Student: The target is a DUF3846 domain-containing protein from Streptomycetaceae: MTITPSALLITPEADVVPVDLPVGSGDRLTVMYAVIRCRSVDVVALTDRLDMWLDDEGLYTQPVNLVATALARRFGRTYQAYHGPVLLTGGADEEGETVPLSKDKVLALLASLMDL

The starting nanobody, numbered sequentially like the target, is: QVQLVESGGGSVQAGGSLRLSCAASGSTGGLNAMGWFRQAPGKEREGVAALSRRTGKTYYADSVKGRFTVSLDNAKNTVYLQMNSLKPEDTALYYCAADSGTLRQFLEFVDAAYWGQGTQVTVSA

Computed backbone of the complex, before any changes:
Amino acid sequence: MTITPSALLITPEADVVPVDLPVGSGDRLTVMYAVIRCRSVDVVALTDRLDMWLDDEGLYTQPVNLVATALARRFGRTYQAYHGPVLLTGGADEEGETVPLSKDKVLALLASLMDL
Amino acid sequence: QVQLVESGGGSVQAGGSLRLSCAASGSTGGLNAMGWFRQAPGKEREGVAALSRRTGKTYYADSVKGRFTVSLDNAKNTVYLQMNSLKPEDTALYYCAADSGTLRQFLEFVDAAYWGQGTQVTVSA
């Protein structure tokens, strides 16, 4: 028996926190603002099925997130550091809506993060 | 492996309108930032208008605000640039570009994983 979160938050303090995103699309964004602690988000598509959401202005206002930065480097994003809390979700469906992380993806991400 | 193909460029008199299209094909699921850059003769390439597929946010250069509109048809993987009230200084080679990274970085570094070949826009006085 396993409870699988739909997203994973990685904080600049190196915590990995499960987050359950709401099913309703409008409510998802509200939760994202709350957990990332920002008023505006931007996204890095690490793969076509894995998105990393972050504070749009975090580069200027937030500390470096070393875990998120290291993870992104594993996906070839080697040109910059990422800042502030980041939220990992699945990619977008054909309508552009955020897809939750699958159980297998959550387990793979946790294993990858433990190996950093 | 994303291919971008622009169309819709041409010649028009000042005050006229044009609509550029950029069809993306290939592995487009990982694209976030998409948009338009332009380069006039003797000038550096500059961002014109762009959007984030994931957030829906848009950006416009100050020189085109209120006159240009960027939009996306997700079903067709096509980004558009509607250019109204065109001026001679809008004359340039217009490039479609796309990347998996943030919209902010896309615009600040004028650097993207994928570029189209460009389409010429010429605006006569």
């Amino acid at each position: 028996m396993t409870i699988t979160p739909s997203a994973l938050l990685i904080t600049p303090e190196a915590d990995v926190v499960p987050v359950d995103l709401p099913v309703g699309s409008g409510d998802r964004l509200t939760v994202m603002y709350a957990v990332i602690r920002c008023r505006s988000v931007d996204v890095v598509a690490l793969t076509d099925r894995l998105d990393m959401w972050l504070d749009d202005e975090g580069l200027y206002t937030q500390p470096v997130n070393l875990v998120a930065t290291a993870l992104a480097r594993r996906f070839g994003r080697t040109y910059q550091a990422y800042h502030g809390p980041v939220l990992l979700t699945g990619g977008a469906d054909e309508e552009g809506e955020t897809v939750p992380l699958s159980k297998d993806k959550v387990l793979a991400l946790l294993a990858s993060l433990m190996d950093l | 492996q994303v291919q971008l193909v622009e169309s819709g460029g041409g010649s028009v008199q000042a005050g006229g309108s044009l609509r550029l299209s950029c069809a993306a094909s290939g592995s487009t699921g990982g694209l976030n930032a998409m948009g338009w850059f332009r380069q006039a003769p003797g000038k550096e390439r500059e961002g014109v208008a762009a959007l984030s597929r994931r957030t829906g946010k848009t950006y416009y250069a100050d020189s085109v605000k209120g006159r240009f509109t960027v939009s996306l048809d997700n079903a067709k993987n096509t980004v558009y640039l509607q250019m109204n009230s065109l001026k001679p200084e809008d004359t340039a080679l217009y490039y479609c570009a796309a990347d998996s990274g943030t919209l902010r970085q896309f615009l600040e570094f004028v650097d993207a994983a994928y570029w189209g070949q460009g389409t010429q826009v010429t605006v006569s006085a």

Tutor: Every structure and every effect on binding discussed here is computed rather than measured.

Student: The first candidate makes G29R and G30R in CDR1, and D111N in CDR3. The glycines graze target D48, G30 also brushes target A45 and T47, and D111 has no steady contact. What happens?

Tutor: Predicted affinity increases, and this becomes the template. R29 hydrogen-bonds to the backbone of target A92. R30 bonds to the backbone of target A45 and L46 and lies against A45, T47 and D48, while N111 grazes target Q80. The arginines probably help by reaching backbone oxygens that glycine cannot, though no replacement is isolated.

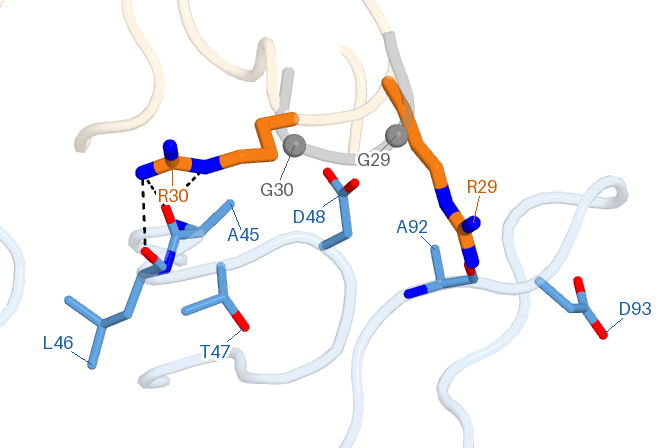
G29R and G30R near target A45 to D48 and A92, with old side chains gray, new ones orange and target residues blue. Throughout, dashed lines are the polar contacts of just the one model drawn; the text counts only contacts that most of the models share.

Student: What about R29G, S52N and N111D? R29 bonds to target A92, while S52 in CDR2 skims target D42 and N111 skims target Q80.

Tutor: Predicted affinity decreases sharply. No reliable binding arrangement emerges, so there are no contacts to interpret. Undoing two earlier replacements may contribute, but so may S52N.

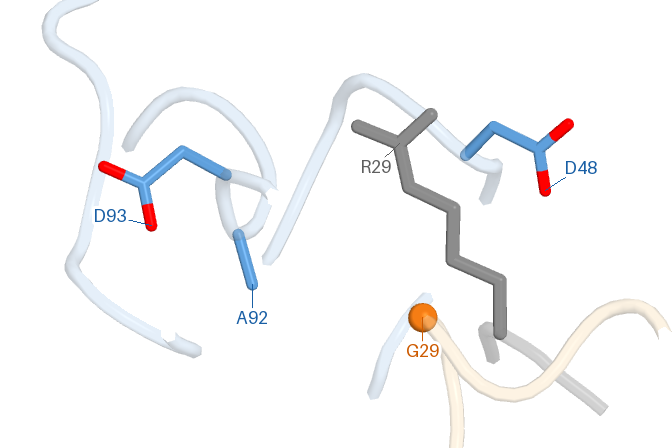
R29G near target D48, A92 and D93.

Student: Next come R29A, R30K and N32R. Both arginines bond to the target's backbone, and N32 hydrogen-bonds to target D42 and the backbone of V43.

Tutor: There is a large decrease in predicted affinity. A29 rests on target D48, K30 makes only glancing contact, and R32 forms a salt bridge with target D51. All three positions lose their backbone bonds, which a new charge pair apparently cannot offset.

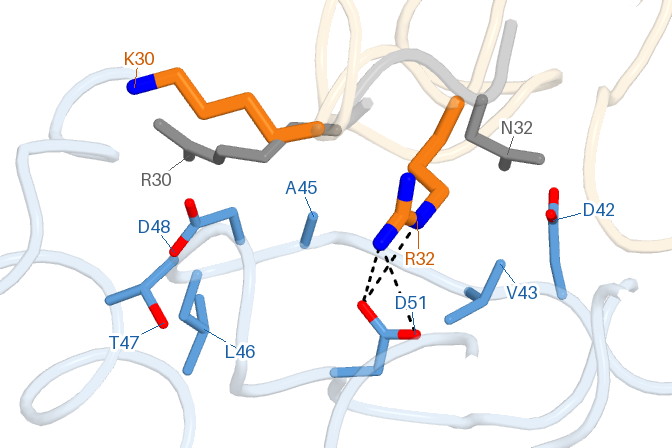
R30K and N32R near target D42, V43, A45 to D48 and D51.

Student: And R29Q, R54W and R104K? R29 holds target A92. R54 in CDR2 lies on target V43 and A92 and pairs with D51. R104 in CDR3 pairs with target D56 and E57, bonds to the D56 backbone and leans on Y60.

Tutor: Predicted affinity decreases greatly, and the complex is too uncertain to read. Tryptophan cannot form a salt bridge, and lysine offers fewer hydrogen bonds than arginine, so several anchors may weaken together.

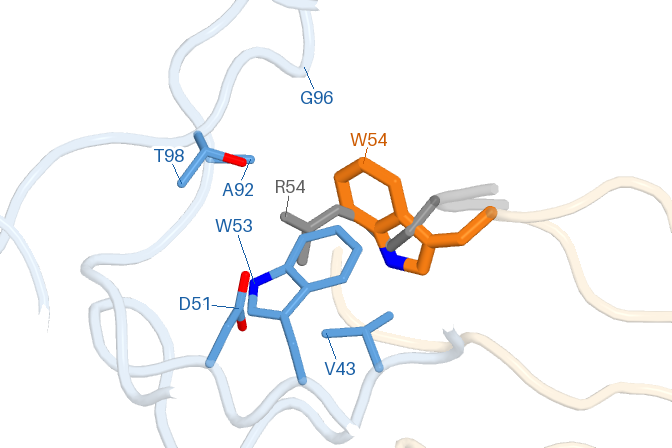
R54W near target V43, D51, W53 and A92.

Student: How do T102W and E108L fare? In CDR3, T102 sits against target D42, and E108 hydrogen-bonds to target Y60.

Tutor: They bring a steep decrease in predicted affinity. W102 spreads over target D42, L54, D56, G58 and L59 and bonds to the D56 backbone, but L108 hardly reaches Y60. The lost polar bond or the ring's bulk could outweigh the added contact.

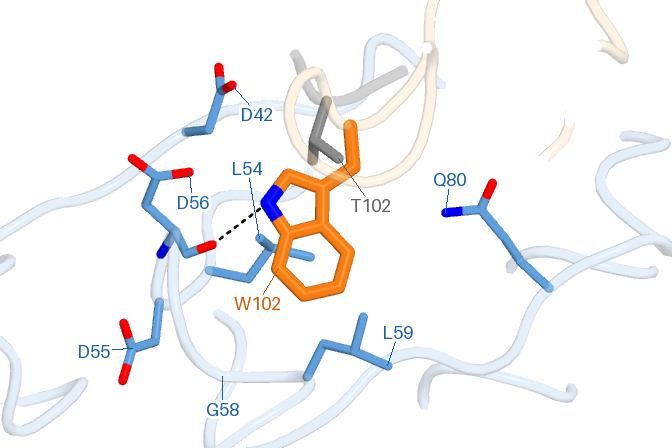
T102W near target D42, L54, D56, G58 and L59.

Student: Consider D99W and G101F. D99 forms a salt bridge with target R77, and G101 lightly touches target V43, V44 and R77.

Tutor: Predicted affinity decreases heavily, with no trustworthy placement of the nanobody. A charge pair is removed, and two large rings may crowd a stretch of CDR3 that runs close to the target.

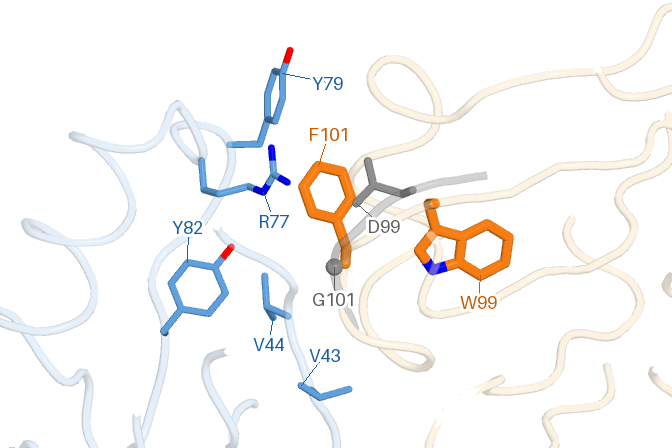
D99W and G101F near target V43, V44, R77 and Y79.

Student: What of S100A and L107Y? S100 pairs backbone to backbone with target A45 and also hydrogen-bonds to target R77. L107 has no lasting contact.

Tutor: Here predicted affinity increases, and both replacements join the template. A100 keeps only the backbone pairing, so the serine hydroxyl seems dispensable. Y107 makes no steady contact either, leaving the gain unexplained by the interface.

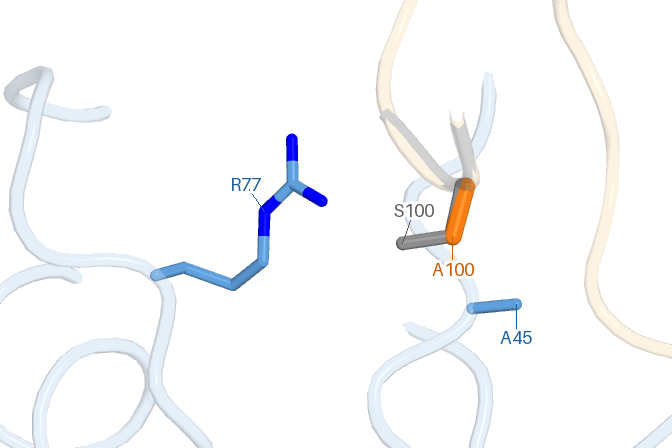
S100A near target A45 and R77.

Student: Then K57Q, L103F and E108R? K57 in CDR2 bonds to target S40 and pairs with D56. The backbone of L103 bonds to target D42, and E108 bonds to target Y60.

Tutor: The decrease in predicted affinity is large. Each position keeps its hydrogen bond, but neutral Q57 loses the salt bridge. That is a plausible cost beside an acidic loop, although the added ring or the reversed charge could also matter.

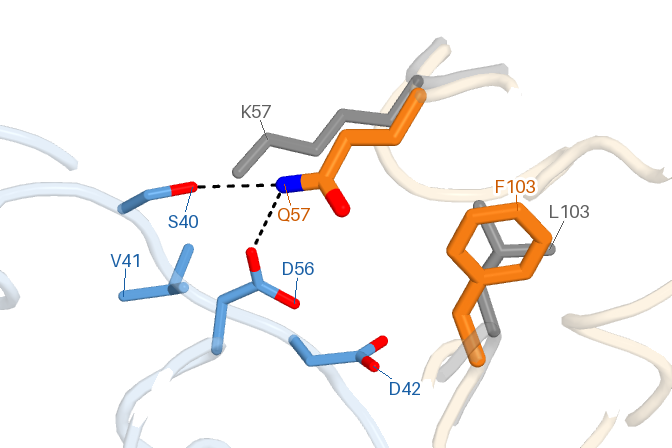
K57Q and L103F near target S40, V41, D42 and D56.

Student: Another candidate has T55I, F106L and A113D. T55 in CDR2 just brushes target V41, D42 and W53, and the other two, in CDR3, make no steady contact.

Tutor: Predicted affinity increases, so the template takes all three. I55 settles against target D42 and W53. D113 pairs with target R77 and hydrogen-bonds to Y79, while L106 stays uninvolved. Binder Q105 now also bonds to target R77 and rests on Y79. Both the nonpolar cover for the tryptophan and the second acid beside the arginine could contribute.

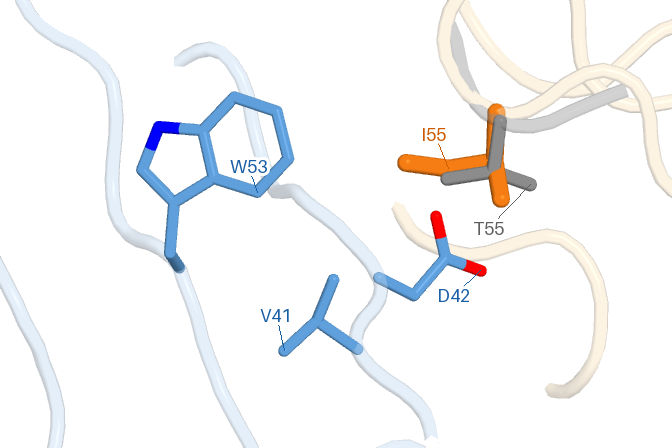
T55I near target V41, D42 and W53.

Student: Suppose we take N32R, I55H and Q105L. N32 bonds to target D42 and V43, I55 covers target D42 and W53, and Q105 engages target R77 and Y79.

Tutor: Predicted affinity decreases drastically, and no dependable complex is found. Leucine's side chain cannot hydrogen-bond, and histidine is more polar than isoleucine, but any of the three could be responsible.

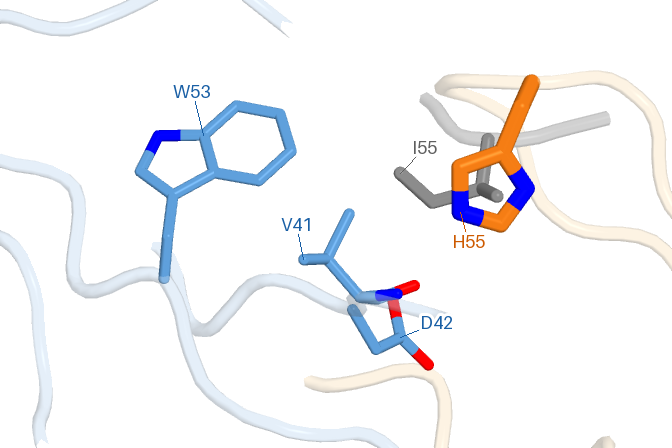
I55H laid onto the earlier design's pose, near target V41, D42 and W53.

Student: How about R30Y, Y59T and F109H? R30 bonds to the backbone of target A45 and L46, though it sits near the like-charged target R77. Binder Y59 grazes target D56, and F109 lies on target L59.

Tutor: A large decrease in predicted affinity follows. Y30 only skims target A45 and D48, T59 loses contact, and H109 stays on target L59. As with lysine at 30, the backbone bonds vanish, suggesting they are worth more than relief from charge repulsion.

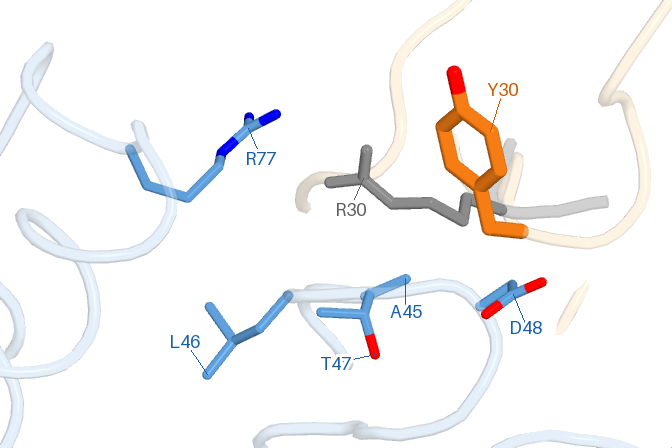
R30Y near target A45 to D48 and R77.

Student: What do D99Y and Q105G do? Both original residues engage target R77, and Q105 also rests on target Y79.

Tutor: Predicted affinity decreases by a wide margin. Y99 merely brushes target R77 and Q80, and G105 has no stable contact. Target R77 loses two partners at once, the likeliest cause.

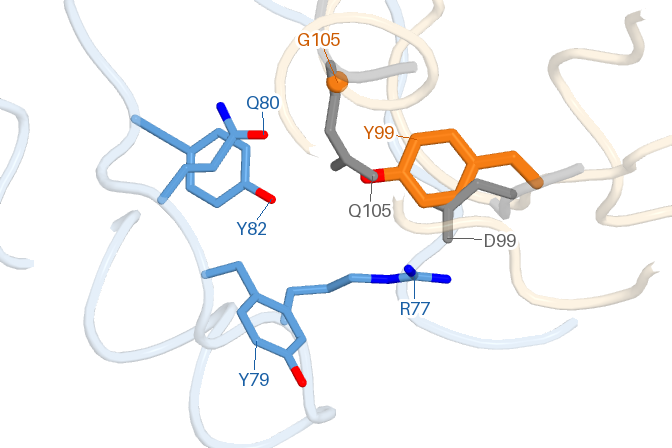
D99Y and Q105G near target R77, Y79 and Q80.

Student: And N32R with N111Y? N32 bonds to target D42 and the V43 backbone, and N111 lies against target Y79.

Tutor: Predicted affinity decreases, plainly but less steeply. R32 again trades its hydrogen bonds for a salt bridge with target D51. Y111 stays on target Y79, but binder A112 and D113 lose their bonds to that tyrosine. Either disturbance could explain the result.

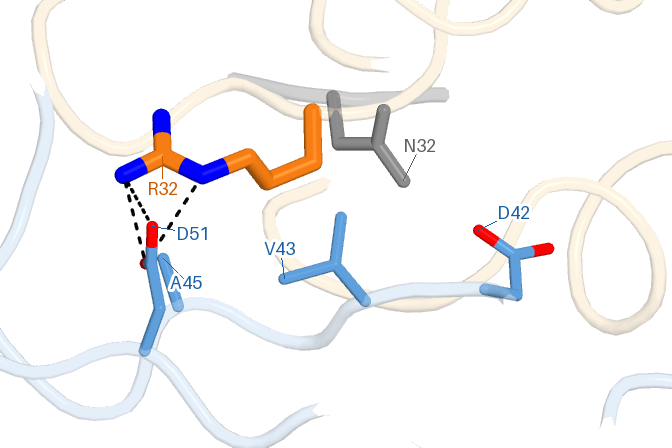
N32R near target D42, V43, A45 and D51.

Student: Now take D99S, A100R and D113A. Both aspartates pair with target R77, D113 also bonds to target Y79, and A100 pairs with the backbone of target A45.

Tutor: That gives a marked decrease in predicted affinity. R100 keeps the backbone pairing, but both salt bridges go, and binder R30 loses its backbone bonds. Removing two acids while adding a positive charge probably suits target R77 poorly.

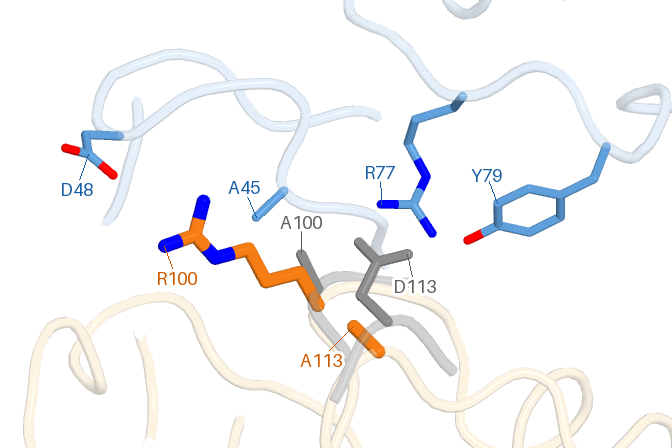
A100R and D113A near target A45, D48, R77 and Y79.

Student: What follows from D99N, A100P and R104G? D99 pairs with target R77, A100 holds the target A45 backbone, and R104 grips target D56 and Y60.

Tutor: Predicted affinity decreases severely. P100 retains a backbone bond and touches target R77, but N99 and G104 make no steady contact. Asparagine resembles aspartate in shape, which hints that position 99 needs the charge, though losing R104 could equally drive the result.

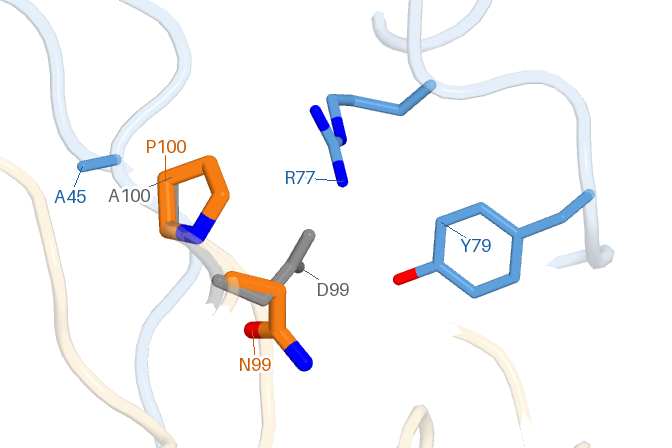
D99N and A100P near target A45, R77 and Y79.

Student: What about R54K, T102E and N111R? R54 touches target V43 and pairs with D51, T102 lies on target D42 and L54, and N111 on target Y79.

Tutor: The candidate shows a large decrease in predicted affinity and has no credible docking position. Glutamate beside target D42 may be repelled, as may arginine near target R77, but these are only chemical guesses.

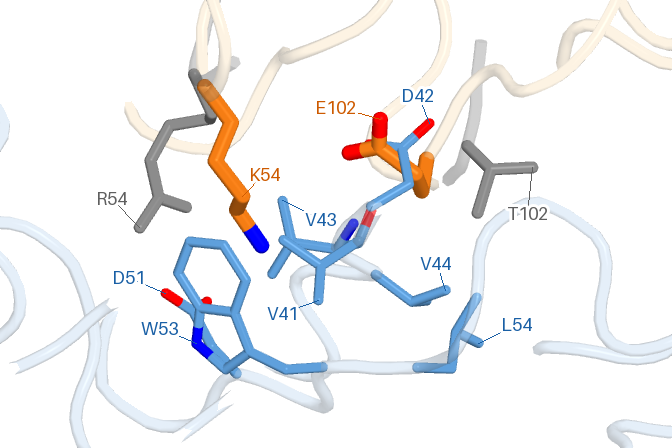
R54K and T102E laid onto the earlier design's pose, near target D42, V43, D51 and L54.

Student: And I55V, T102I and R104I? I55 covers target D42 and W53, T102 meets target D42 and L54, and R104 binds target D56 while leaning on Y60.

Tutor: Predicted affinity decreases greatly. The shorter V55 no longer reaches target W53, and I102 adds contact with target V43. I104 lies on target L59 and Y60 but gives up the bonds to D56. Extra nonpolar contact seems a poor exchange for those losses.

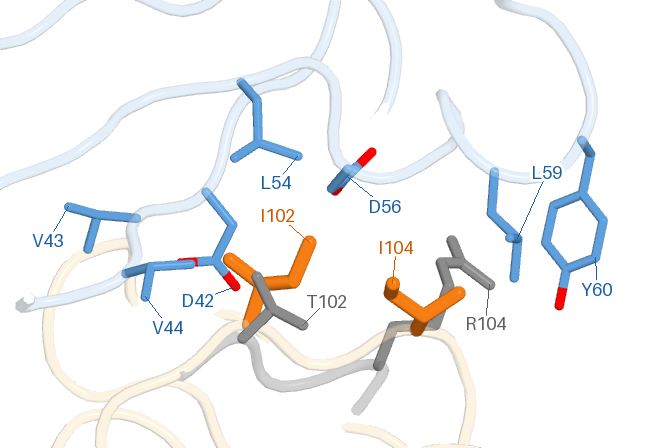
T102I and R104I near target D42, V43, L54, D56, L59 and Y60.

Student: Which design comes out best overall?

Tutor: The template carrying G29R, G30R, T55I, S100A, F106L, L107Y, D111N and A113D. Its modelled interface is confident, and its predicted affinity is far above the start's. Its sequence is: QVQLVESGGGSVQAGGSLRLSCAASGSTRRLNAMGWFRQAPGKEREGVAALSRRIGKTYYADSVKGRFTVSLDNAKNTVYLQMNSLKPEDTALYYCAADAGTLRQLYEFVNADYWGQGTQVTVSA

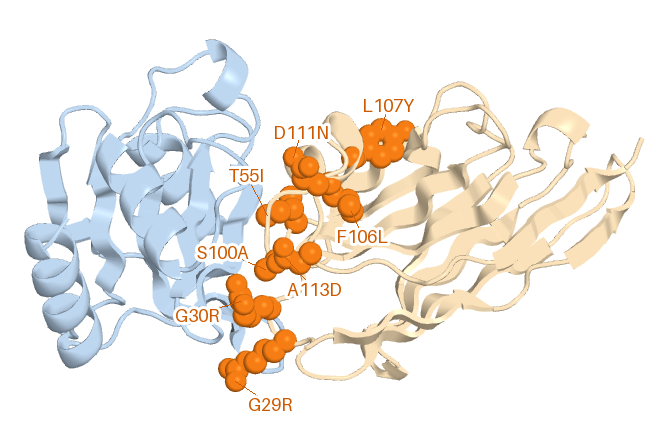
The final complex, with the target pale blue, the binder pale orange and side chains that differ from the start as orange spheres.

Student: So what does this target want from a binder?

Tutor: Since replacements come in groups, each preference is an inference. The predictions favor hydrogen bonds to exposed target backbone: binder R29 to A92, R30 to A45 and L46, N32 to V43, and a small residue at 100 pairing with A45.

They also favor matched charges. Binder R54 meets target D51, K57 and R104 meet target D56, and D99 and D113 flank target R77, helped by the polar Q105. Binder I55 supplies nonpolar cover for target W53, a compact T102 fits beside target D42, and E108 bonds to target Y60.

The predictions argue against neutralizing those charge pairs, assuming lysine can stand in for arginine, lengthening N32 to arginine, or putting large rings at 99, 101 or 102. Added surface contact does not appear to repay lost polar bonds.